# Antibody variants against a Sutterella thioredoxin family protein

Target, a thioredoxin family protein from Sutterella: MSDSRAILELTRRIASGSPVFLFFSGSWCGACRAMKPLFLSAAKNHSARAEFAVADIEEATYLAADCGVSSLPAIVFFKGGEDVDMLAGRFAAGELEAFITRMLA

Starting antibody Fv, numbered sequentially along each chain: VH: QVQLQESGPGLVKPSETLSLTCTVSGGSMTDAYLSWIRQPPGKGLEWIGYIYGDRFTNYNPSLRSRVTISVDTSKNQFSLKLSSVTAADTAVYYCARLVFGDDEKDKRFEIWGQGTMVTVSS VL: DIQMTQSPSSLSASVGDRVTITCQASQDISDDLNWYQQKPGKAPKLLIYDASTLQTGVPSRFSGSGSGTDFTFTISSLQPEDIATYYCQQSFVSPLTFGLGTKVDIK

This is the structural model for those sequences.
Amino acid sequence: MSDSRAILELTRRIASGSPVFLFFSGSWCGACRAMKPLFLSAAKNHSARAEFAVADIEEATYLAADCGVSSLPAIVFFKGGEDVDMLAGRFAAGELEAFITRMLA
Amino acid sequence: QVQLQESGPGLVKPSETLSLTCTVSGGSMTDAYLSWIRQPPGKGLEWIGYIYGDRFTNYNPSLRSRVTISVDTSKNQFSLKLSSVTAADTAVYYCARLVFGDDEKDKRFEIWGQGTMVTVSS
Amino acid sequence: DIQMTQSPSSLSASVGDRVTITCQASQDISDDLNWYQQKPGKAPKLLIYDASTLQTGVPSRFSGSGSGTDFTFTISSLQPEDIATYYCQQSFVSPLTFGLGTKVDIK
């Protein structure tokens, strides 16, 4: 089993060093469904400074596992080709904004 | 159509590792959320964790330090290992499967094995 | 963790009676609540998912309602084969958690 072609392409952009925020979701995750709109709203406000992407673990199984994602939802920030930090679990809009600001500082 | 069957020793000594296998027939293992759930005698149900795609795992925090769930696709099996067991781990252990899809409204434990009793006793 | 508080813990009713069981989540779980029936010595069987959707093959006398934190399971006309323990379970966030169960008996 391997990650989807779209995820492999994203992985190559991550490897190039571009800053990326990746929201890991899953098809049966109710909390992910509730949190995704918050992530997408923040993406609109910050898209000039980083790429924001959503990945379901059904398509990004290996990437999620390799980043140490062990619960959903989770947001991983990548820079310089490496995972830098993670916001795991449920979050409020303010927590998400603080995380983004800190990672891009 | 999809069927699940638990197997493994019914008796495990304290401090040892409980090891169970669930055999999956009639469907794919790698496109499914495969779970372990347990029920102590006369008590309620406790979710242990799941694995998706032979690598992505999510474990109950109460058990996380002692639990490993893994897949062997060549045998159509997934397994549970629970280390350092005590009498509190005595329970019927069930494997269960979710229907996988892009529709977030189809998430539930639809298919269960029959269960296997594991007793932790010296 | 989301605690699921189920009541009553047990009940006895006559054949044909309407039976109602409630389940309360410690926080908003939207409609991500399932109901299971478990007979002695058997695995749980899914009856209702997403609070109100009846699983294929389940008799129409079973129903569910609710959203957010308060949920209700109803058997409109209790039958002898409905003697079992019934569990609610939230699937909104891990760890996935179950209510403690409601044992239903016939008088």
């Amino acid at each position: 089993m391997s990650d989807s072609r779209a995820i492999l392409e994203l992985t190559r952009r991550i490897a190039s060093g571009s800053p990326v925020f990746l929201f890991f979701s899953g098809s049966w995750c109710g909390a992910c469904r509730a949190m995704k709109p918050l992530f997408l709203s923040a993406a609109k406000n910050h898209s000039a400074r980083a790429e924001f992407a959503v990945a379901d673990i059904e398509e990004a199984t290996y990437l999620a596992a390799d980043c140490g994602v062990s619960s959903l939802p989770a947001i991983v920030f990548f820079k310089g080709g490496e995972d830098v930090d993670m916001l795991a679990g449920r979050f409020a809009a303010g927590e998400l904004e603080a995380f983004i600001t800190r990672m891009l500082a | 159509q999809v069927q699940l069957q638990e197997s493994g020793p019914g008796l495990v000594k304290p401090s040892e590792t409980l090891s169970l296998t669930c055999t999956v027939s009639g469907g794919s293992m790698t496109d499914a959320y495969l779970s372990w759930i347990r029920q102590p005698p006369g008590k309620g149900l406790e979710w242990i964790g799941y694995i998706y795609g032979d690598r992505f795992t999510n474990y109950n925090p109460s058990l996380r330090s002692r639990v490993t769930i893994s897949v062997d696709t060549s045998k159509n099996q997934f397994s549970l290992k629970l280390s350092s067991v005590t009498a509190a781990d005595t329970a019927v252990y069930y494997c269960a499967r979710l229907v996988f899809g892009d529709d977030e409204k189809d998430k539930r434990f639809e298919i269960w094995g029959q269960g296997t009793m594991v007793t932790v006793s010296s | 963790d989301i605690q699921m508080t189920q009541s009553p813990s047990s009940l006895s009713a006559s054949v044909g009676d309407r039976v109602t069981i409630t389940c309360q989540a410690s926080q908003d779980i939207s409609d991500d609540l399932n109901w299971y029936q478990q007979k002695p010595g058997k695995a749980p069987k899914l009856l209702i998912y997403d609070a109100s959707t009846l699983q294929t093959g389940v008799p129409s006398r079973f129903s569910g309602s609710g959203s957010g934190t308060d949920f209700t399971f109803t058997i409109s006309s209790l039958q002898p084969e409905d003697i079992a323990t019934y569990y609610c379970q939230q699937s909104f966030v891990s760890p996935l958690t179950f209510g403690l169960g409601t044992k239903v008996d016939i008088k």

All structures and binding changes here are computed predictions, not experimental observations.

## Candidate 1

Q: True or false: heavy-chain Leu98 to Met with light-chain Asp32 to Thr strengthens binding.

A: False; predicted binding is far weaker, so the starting design stays. Asp32 forms a salt bridge with target Arg33, which neutral Thr cannot replace. Leu98 has no steady contact. The variant has no reliable pose, so lost charge pairing is only a plausible cause.

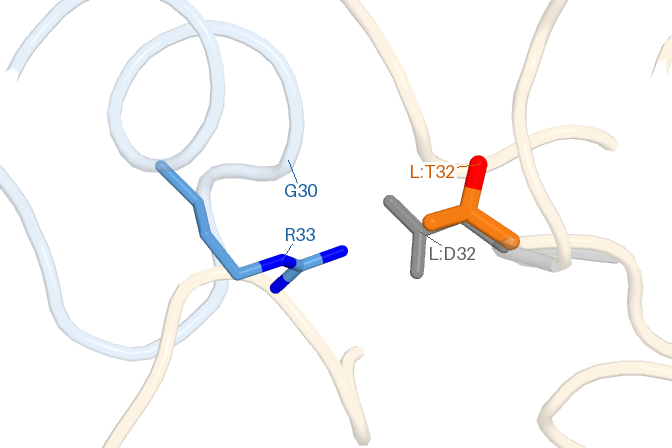
Light-chain Asp32 to Thr, overlaid on the earlier pose near target Gly30 and Arg33, with the old side chain gray, the new one orange and target residues blue. Dashes in these pictures mark polar contacts in a single prediction; the text goes by what most predictions agree on, which may be fewer bonds.

## Candidate 2

Q: Which way do heavy-chain Thr30 to Arg and Tyr52 to Leu, with light-chain Leu96 to Trp, shift affinity?

A: Downward; affinity likely drops sharply. Thr30 rests against target Met1, Tyr52 against Ile57, Glu58 and Thr61, and Leu96 against Trp28. Leu lacks Tyr's flat ring, while Arg and Trp may crowd their sites, though the new contacts are unresolved.

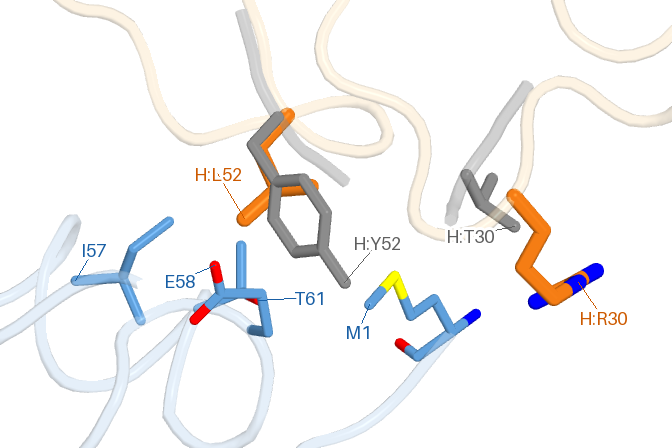
Heavy-chain Tyr52 to Leu and Thr30 to Arg, overlaid near target Met1, Ile57, Glu58 and Thr61.

## Candidate 3

Q: Following light-chain Asp31 to Thr and Phe92 to Leu, how does the binder compare with the best design so far?

A: It is predicted to bind much worse. Asp31 makes no lasting contact, but Phe92 lies against target Gly30 and Ala31 and hydrogen-bonds to them backbone to backbone. Such small residues leave a surface that a ring may cover better than Leu.

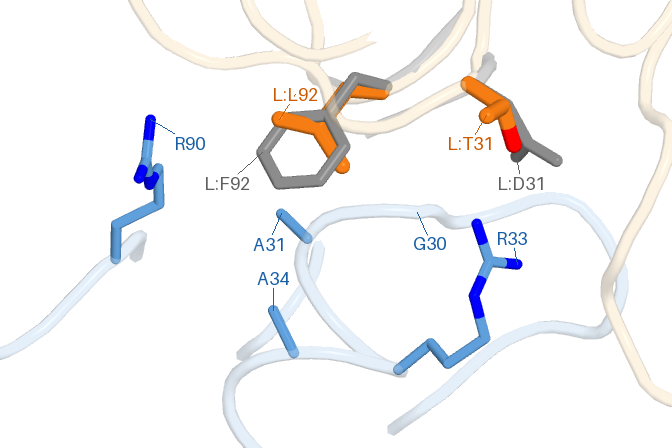
Light-chain Phe92 to Leu and Asp31 to Thr, overlaid near target Gly30, Ala31 and Arg33.

## Candidate 4

Q: True or false: heavy-chain Tyr33 to Ile, Phe56 to Tyr and Phe109 to Tyr strengthen binding.

A: False; modelled binding is far weaker. Tyr33 contacts target Trp28, Ile57 and Glu58, with a hydrogen bond to Glu58 that Ile's side chain cannot make. Phe56 sits among nonpolar Ile57, Ala64, Val69 and Leu72, where a hydroxyl may be unwelcome. Phe109 has no steady contact.

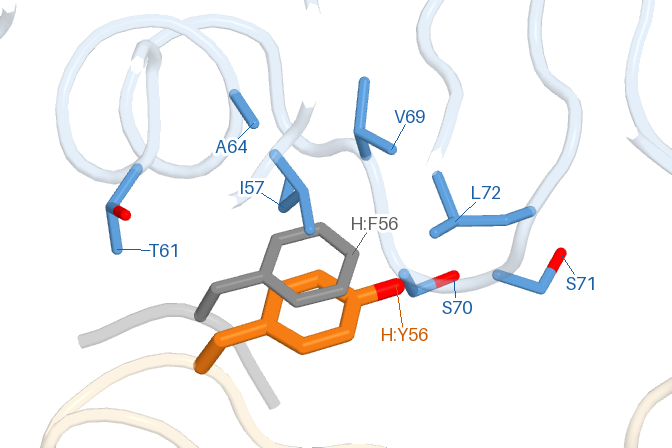
Heavy-chain Phe56 to Tyr near target Ile57, Ala64, Val69 and Leu72.

## Candidate 5

Q: In which direction do heavy-chain Tyr50 to Glu, Phe56 to Met and Leu98 to Phe move affinity?

A: Downward; a large drop is expected. Glu puts a charge where Tyr50 meets target Trp28, and flexible Met may fill Phe56's nonpolar site less well. Phe adds bulk at position 98, which has no steady contact. Without a dependable pose, these effects cannot be separated.

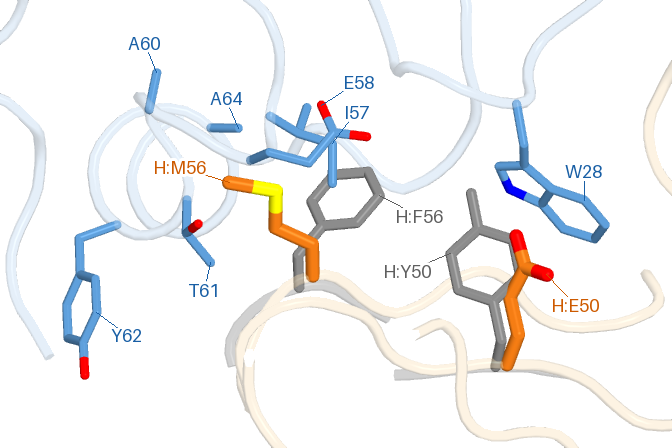
Heavy-chain Phe56 to Met and Tyr50 to Glu, overlaid near target Trp28, Ile57 and Ala64.

## Candidate 6

Q: After heavy-chain Phe100 to Ser and light-chain Phe92 to Trp, how does the binder compare?

A: Its predicted binding is much worse. Phe100 only grazes target Ser27 and Glu58, and Ser offers less surface still. Trp keeps position 92 aromatic but may be too large beside target Gly30 and Ala31.

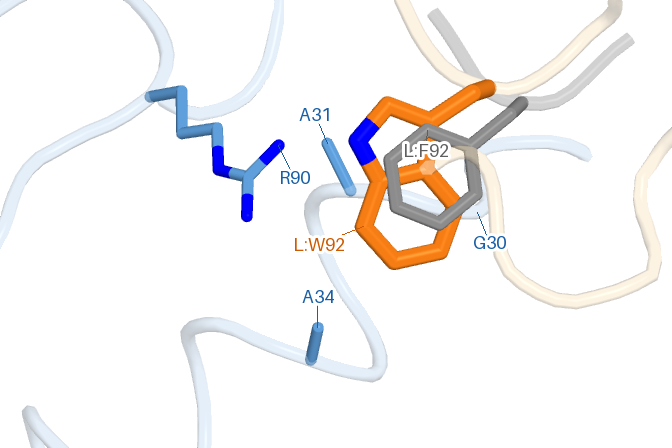
Light-chain Phe92 to Trp near target Gly30, Ala31, Ala34 and Arg90.

## Candidate 7

Q: True or false: light-chain Ser91 to Asp and Phe92 to Ile strengthen binding.

A: False; computed binding is far weaker. Ser91 brushes target Trp28 and Gly30, which offer Asp no countercharge. Ile branches near the backbone and might disturb position 92's hydrogen bonds to Gly30 and Ala31, although the model cannot place this variant with confidence.

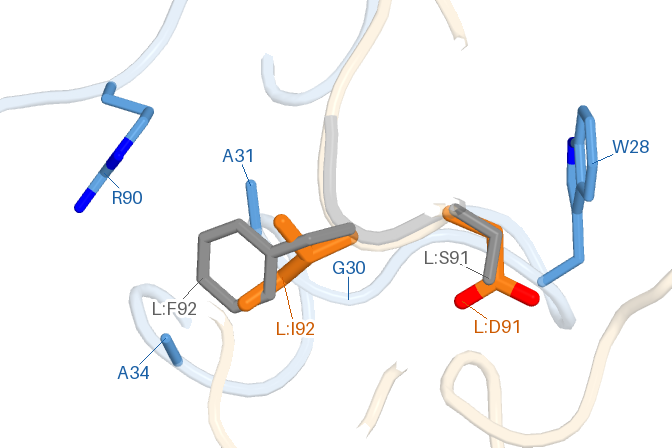
Light-chain Phe92 to Ile and Ser91 to Asp, overlaid near target Trp28, Gly30 and Ala31.

## Candidate 8

Q: Which way do heavy-chain Tyr52 to Phe and light-chain Val93 to Ile shift affinity?

A: Upward; affinity likely rises, and this becomes the best design so far. Phe52 keeps Tyr's contacts with target Ile57, Glu58 and Thr61, and Ile93 keeps Val's with Ala31 and Arg90. Heavy-chain Lys107 loses its hydrogen bond to the target Trp28 backbone. Ile may fit more snugly, but the contacts do not explain the gain.

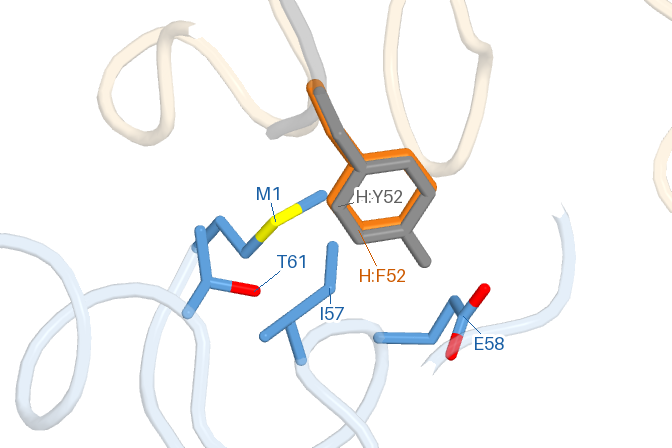
Heavy-chain Tyr52 to Phe near target Ile57, Glu58 and Thr61.

## Candidate 9

Q: Following heavy-chain Tyr33 to Arg and Asp54 to Leu, how does the binder compare with the best design so far?

A: It is expected to bind much worse, so candidate 8 stays. Arg could in principle pair with target Glu58, but may not match Tyr33's fit against Trp28 and Ile57. Leu cannot reproduce Asp54's side-chain hydrogen bonding, putting the link to target Tyr62 at risk.

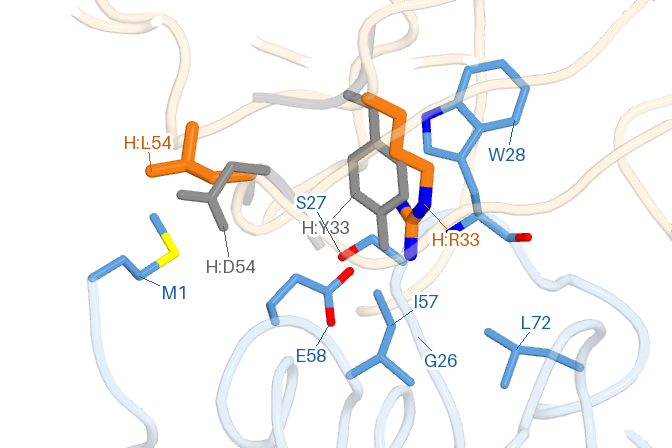
Heavy-chain Tyr33 to Arg and Asp54 to Leu, overlaid near target Trp28, Ile57 and Glu58.

## Candidate 10

Q: True or false: heavy-chain Thr57 to Asp and Asn58 to Thr strengthen binding.

A: False; predicted binding is far weaker. Thr57 merely skims target Val69 and Ser70, and Asn58 skims Ser70 and Ser71. Such light contacts do not explain the loss; the loop carrying heavy-chain Phe56 may be disturbed.

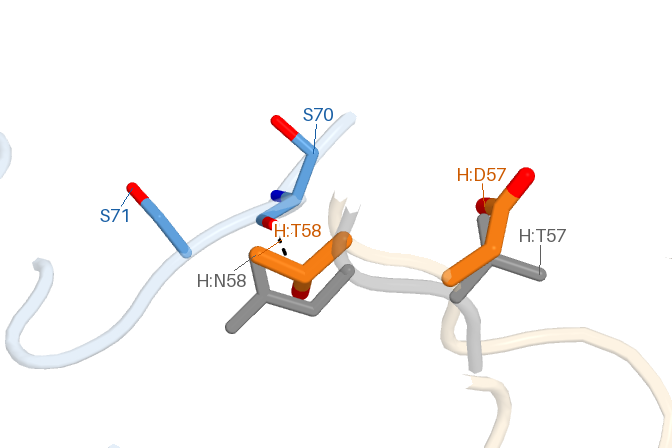
Heavy-chain Asn58 to Thr and Thr57 to Asp near target Ser70 and Ser71.

## Candidate 11

Q: In which direction do heavy-chain Tyr33 to His, Arg55 to Trp and Val99 to Leu move affinity?

A: Downward; affinity likely falls steeply. Arg55 lies along target Tyr62 and Ala65 and forms a salt bridge with Asp66, which Trp cannot do. His may be too short to stand in for Tyr33 at Glu58. Val99 hardly reaches target Trp28.

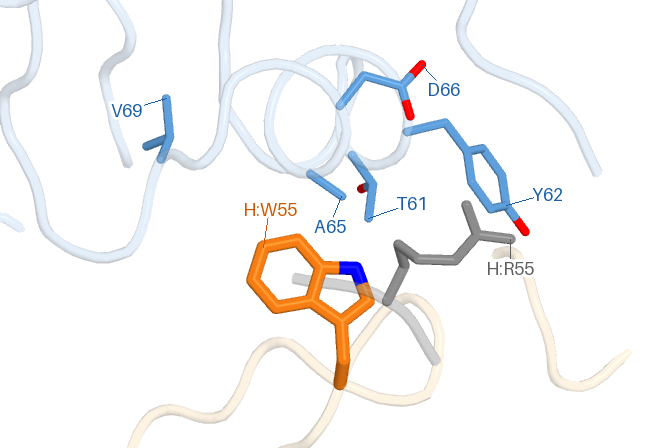
Heavy-chain Arg55 to Trp near target Tyr62, Ala65 and Asp66.

## Candidate 12

Q: After heavy-chain Asp54 to Gln, Tyr59 to Pro and Phe100 to Leu, how does the binder compare?

A: It binds much worse in the model, with no convincing pose. Longer Gln may misplace Asp54's hydrogen bond to target Tyr62. Tyr59 only brushes Ser70, but Pro could distort the backbone. Leu removes the Phe100 ring, which now rests on target Ser27 and Glu58.

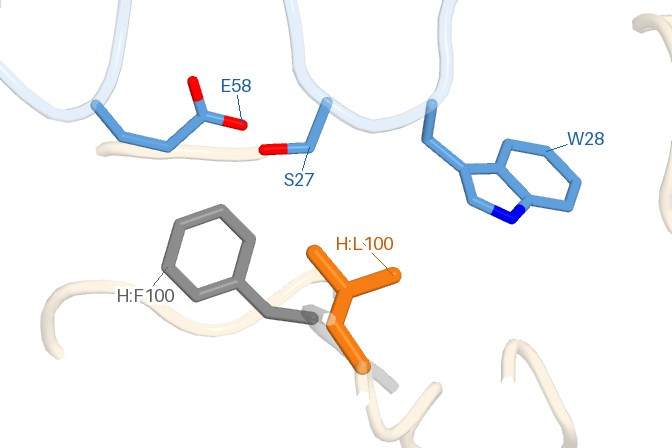
Heavy-chain Phe100 to Leu near target Ser27, Trp28 and Glu58.

## Candidate 13

Q: True or false: heavy-chain Phe100 to Tyr, with light-chain Ser91 to Thr and Ile93 to Pro, strengthens binding.

A: False; expected binding is far weaker. Tyr adds a hydroxyl near target Ser27 and Glu58, and Thr adds a methyl near Trp28 and Gly30. Pro may compromise Ile93's packing against Ala31 and Arg90 and reshape the loop. Any of these could be responsible.

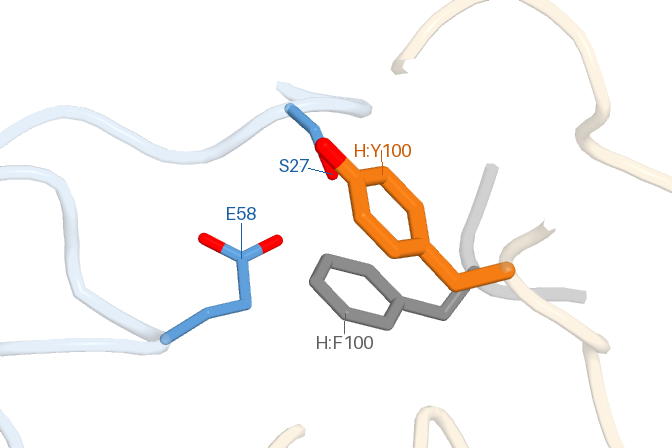
Heavy-chain Phe100 to Tyr near target Ser27 and Glu58.

## Candidate 14

Q: Which way do heavy-chain Lys105 to Ser and Arg108 to Trp shift affinity?

A: Downward; a large loss is predicted. Lys105 makes only glancing contact with target Arg33, as does Arg108 with Trp28. The contacts leave the result unexplained, though both residues might help shape CDR-H3.

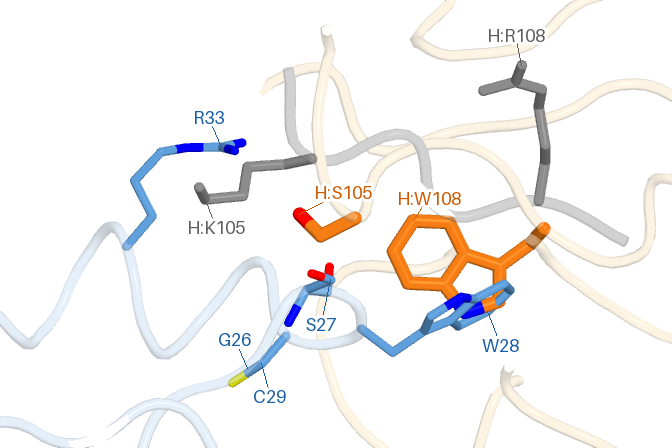
Heavy-chain Lys105 to Ser and Arg108 to Trp, overlaid near target Trp28 and Arg33.

## Candidate 15

Q: Following heavy-chain Phe52 to Tyr and Gly101 to Asp, how does the binder compare with the best design so far?

A: It is predicted to bind better, and both replacements carry forward. Tyr52 keeps target Ile57 and Glu58 but loses Thr61. Gly101 grazes Ser27, whereas Asp101 has no steady contact. Elsewhere, heavy-chain Asn58 settles against target Ser70. Asp might restrain the loop, but neither replacement is tested alone.

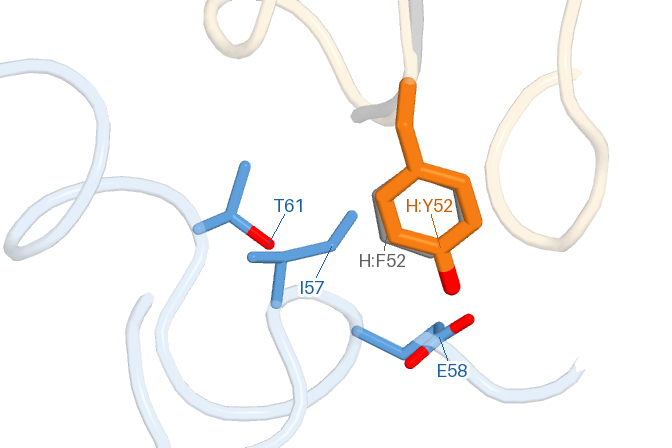
Heavy-chain Phe52 to Tyr near target Ile57, Glu58 and Thr61.

## Candidate 16

Q: True or false: heavy-chain Thr30 to Ser, Tyr52 to Phe and Phe109 to Glu strengthen binding.

A: True; predicted binding improves greatly, making this the best design so far. Ser30 loosens the contact with target Met1, Phe52 regains Thr61, and position 109 still has no steady contact. Target Gly30 gains packing from light-chain Asp32 and a backbone hydrogen bond with light-chain Ser91. This suggests the light chain seats more closely, though no single replacement can be credited.

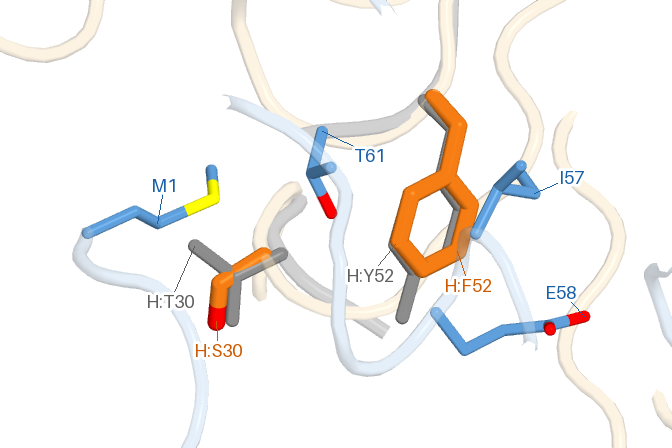
Heavy-chain Tyr52 to Phe and Thr30 to Ser near target Met1, Ile57, Glu58 and Thr61.

## Candidate 17

Q: In which direction do heavy-chain Arg55 to Tyr and light-chain Phe92 to Leu move affinity?

A: Downward; affinity likely drops sharply, and neither replacement is kept. Tyr cannot form Arg55's salt bridge with target Asp66. Leu probably covers less than Phe92, which now spans target Gly30, Ala31, Ala34 and Arg90. The new pose is too uncertain to confirm either explanation.

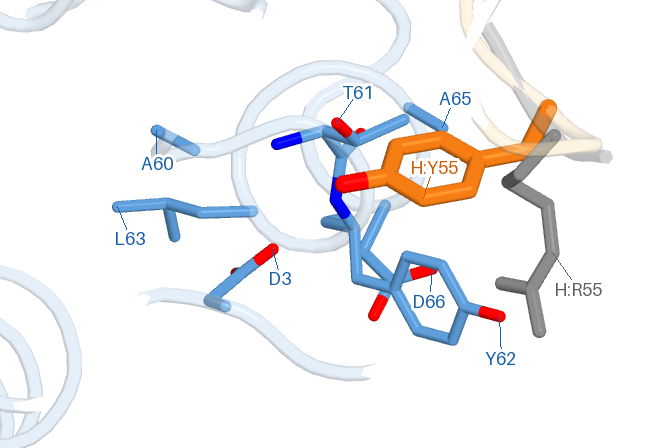
Heavy-chain Arg55 to Tyr, overlaid near target Tyr62, Ala65 and Asp66.

## What the target wants

Candidate 16 is the overall best, with a confidently modelled interface and far better predicted binding than the start. It carries heavy-chain Thr30 to Ser, Tyr52 to Phe, Gly101 to Asp and Phe109 to Glu, plus light-chain Val93 to Ile.

Its sequence: VH: QVQLQESGPGLVKPSETLSLTCTVSGGSMSDAYLSWIRQPPGKGLEWIGYIFGDRFTNYNPSLRSRVTISVDTSKNQFSLKLSSVTAADTAVYYCARLVFDDDEKDKREEIWGQGTMVTVSS VL: DIQMTQSPSSLSASVGDRVTITCQASQDISDDLNWYQQKPGKAPKLLIYDASTLQTGVPSRFSGSGSGTDFTFTISSLQPEDIATYYCQQSFISPLTFGLGTKVDIK

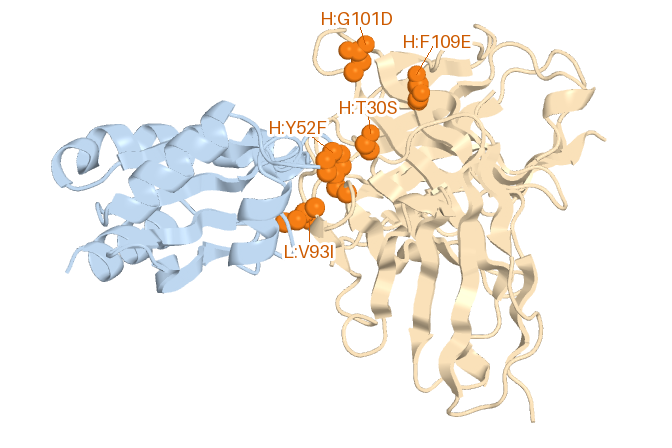
The final complex, with the target pale blue, the binder pale orange and side chains that differ from the start as orange spheres.

The predictions favor surrounding target Trp28 with aromatic and nonpolar side chains: heavy-chain Tyr33, Tyr50, Leu98 and Phe100, and light-chain Leu96. They also favor heavy-chain Phe56 in the nonpolar patch around target Val69 and Leu72, and either Phe or Tyr at heavy-chain 52. Light-chain Phe92 and Ile93 cover target Ala31 and Arg90, while the backbones of light-chain 91 and 92 hydrogen-bond to Gly30.

The favored polar pairings are heavy-chain Tyr33 with target Glu58, Asp54 with Tyr62 and Arg55 with Asp66, and light-chain Asp32 with target Arg33 and Gln27 with Arg90.

The predictions argue against neutralizing the salt bridges, introducing Pro near the interface, or replacing heavy-chain Tyr33, Phe56 or Phe100 or light-chain Phe92. Every candidate combines replacements, so these cautions are inferences. The predicted gains come from conservative changes at contact positions, in some cases alongside new acidic residues in CDR-H3 that make no steady target contact.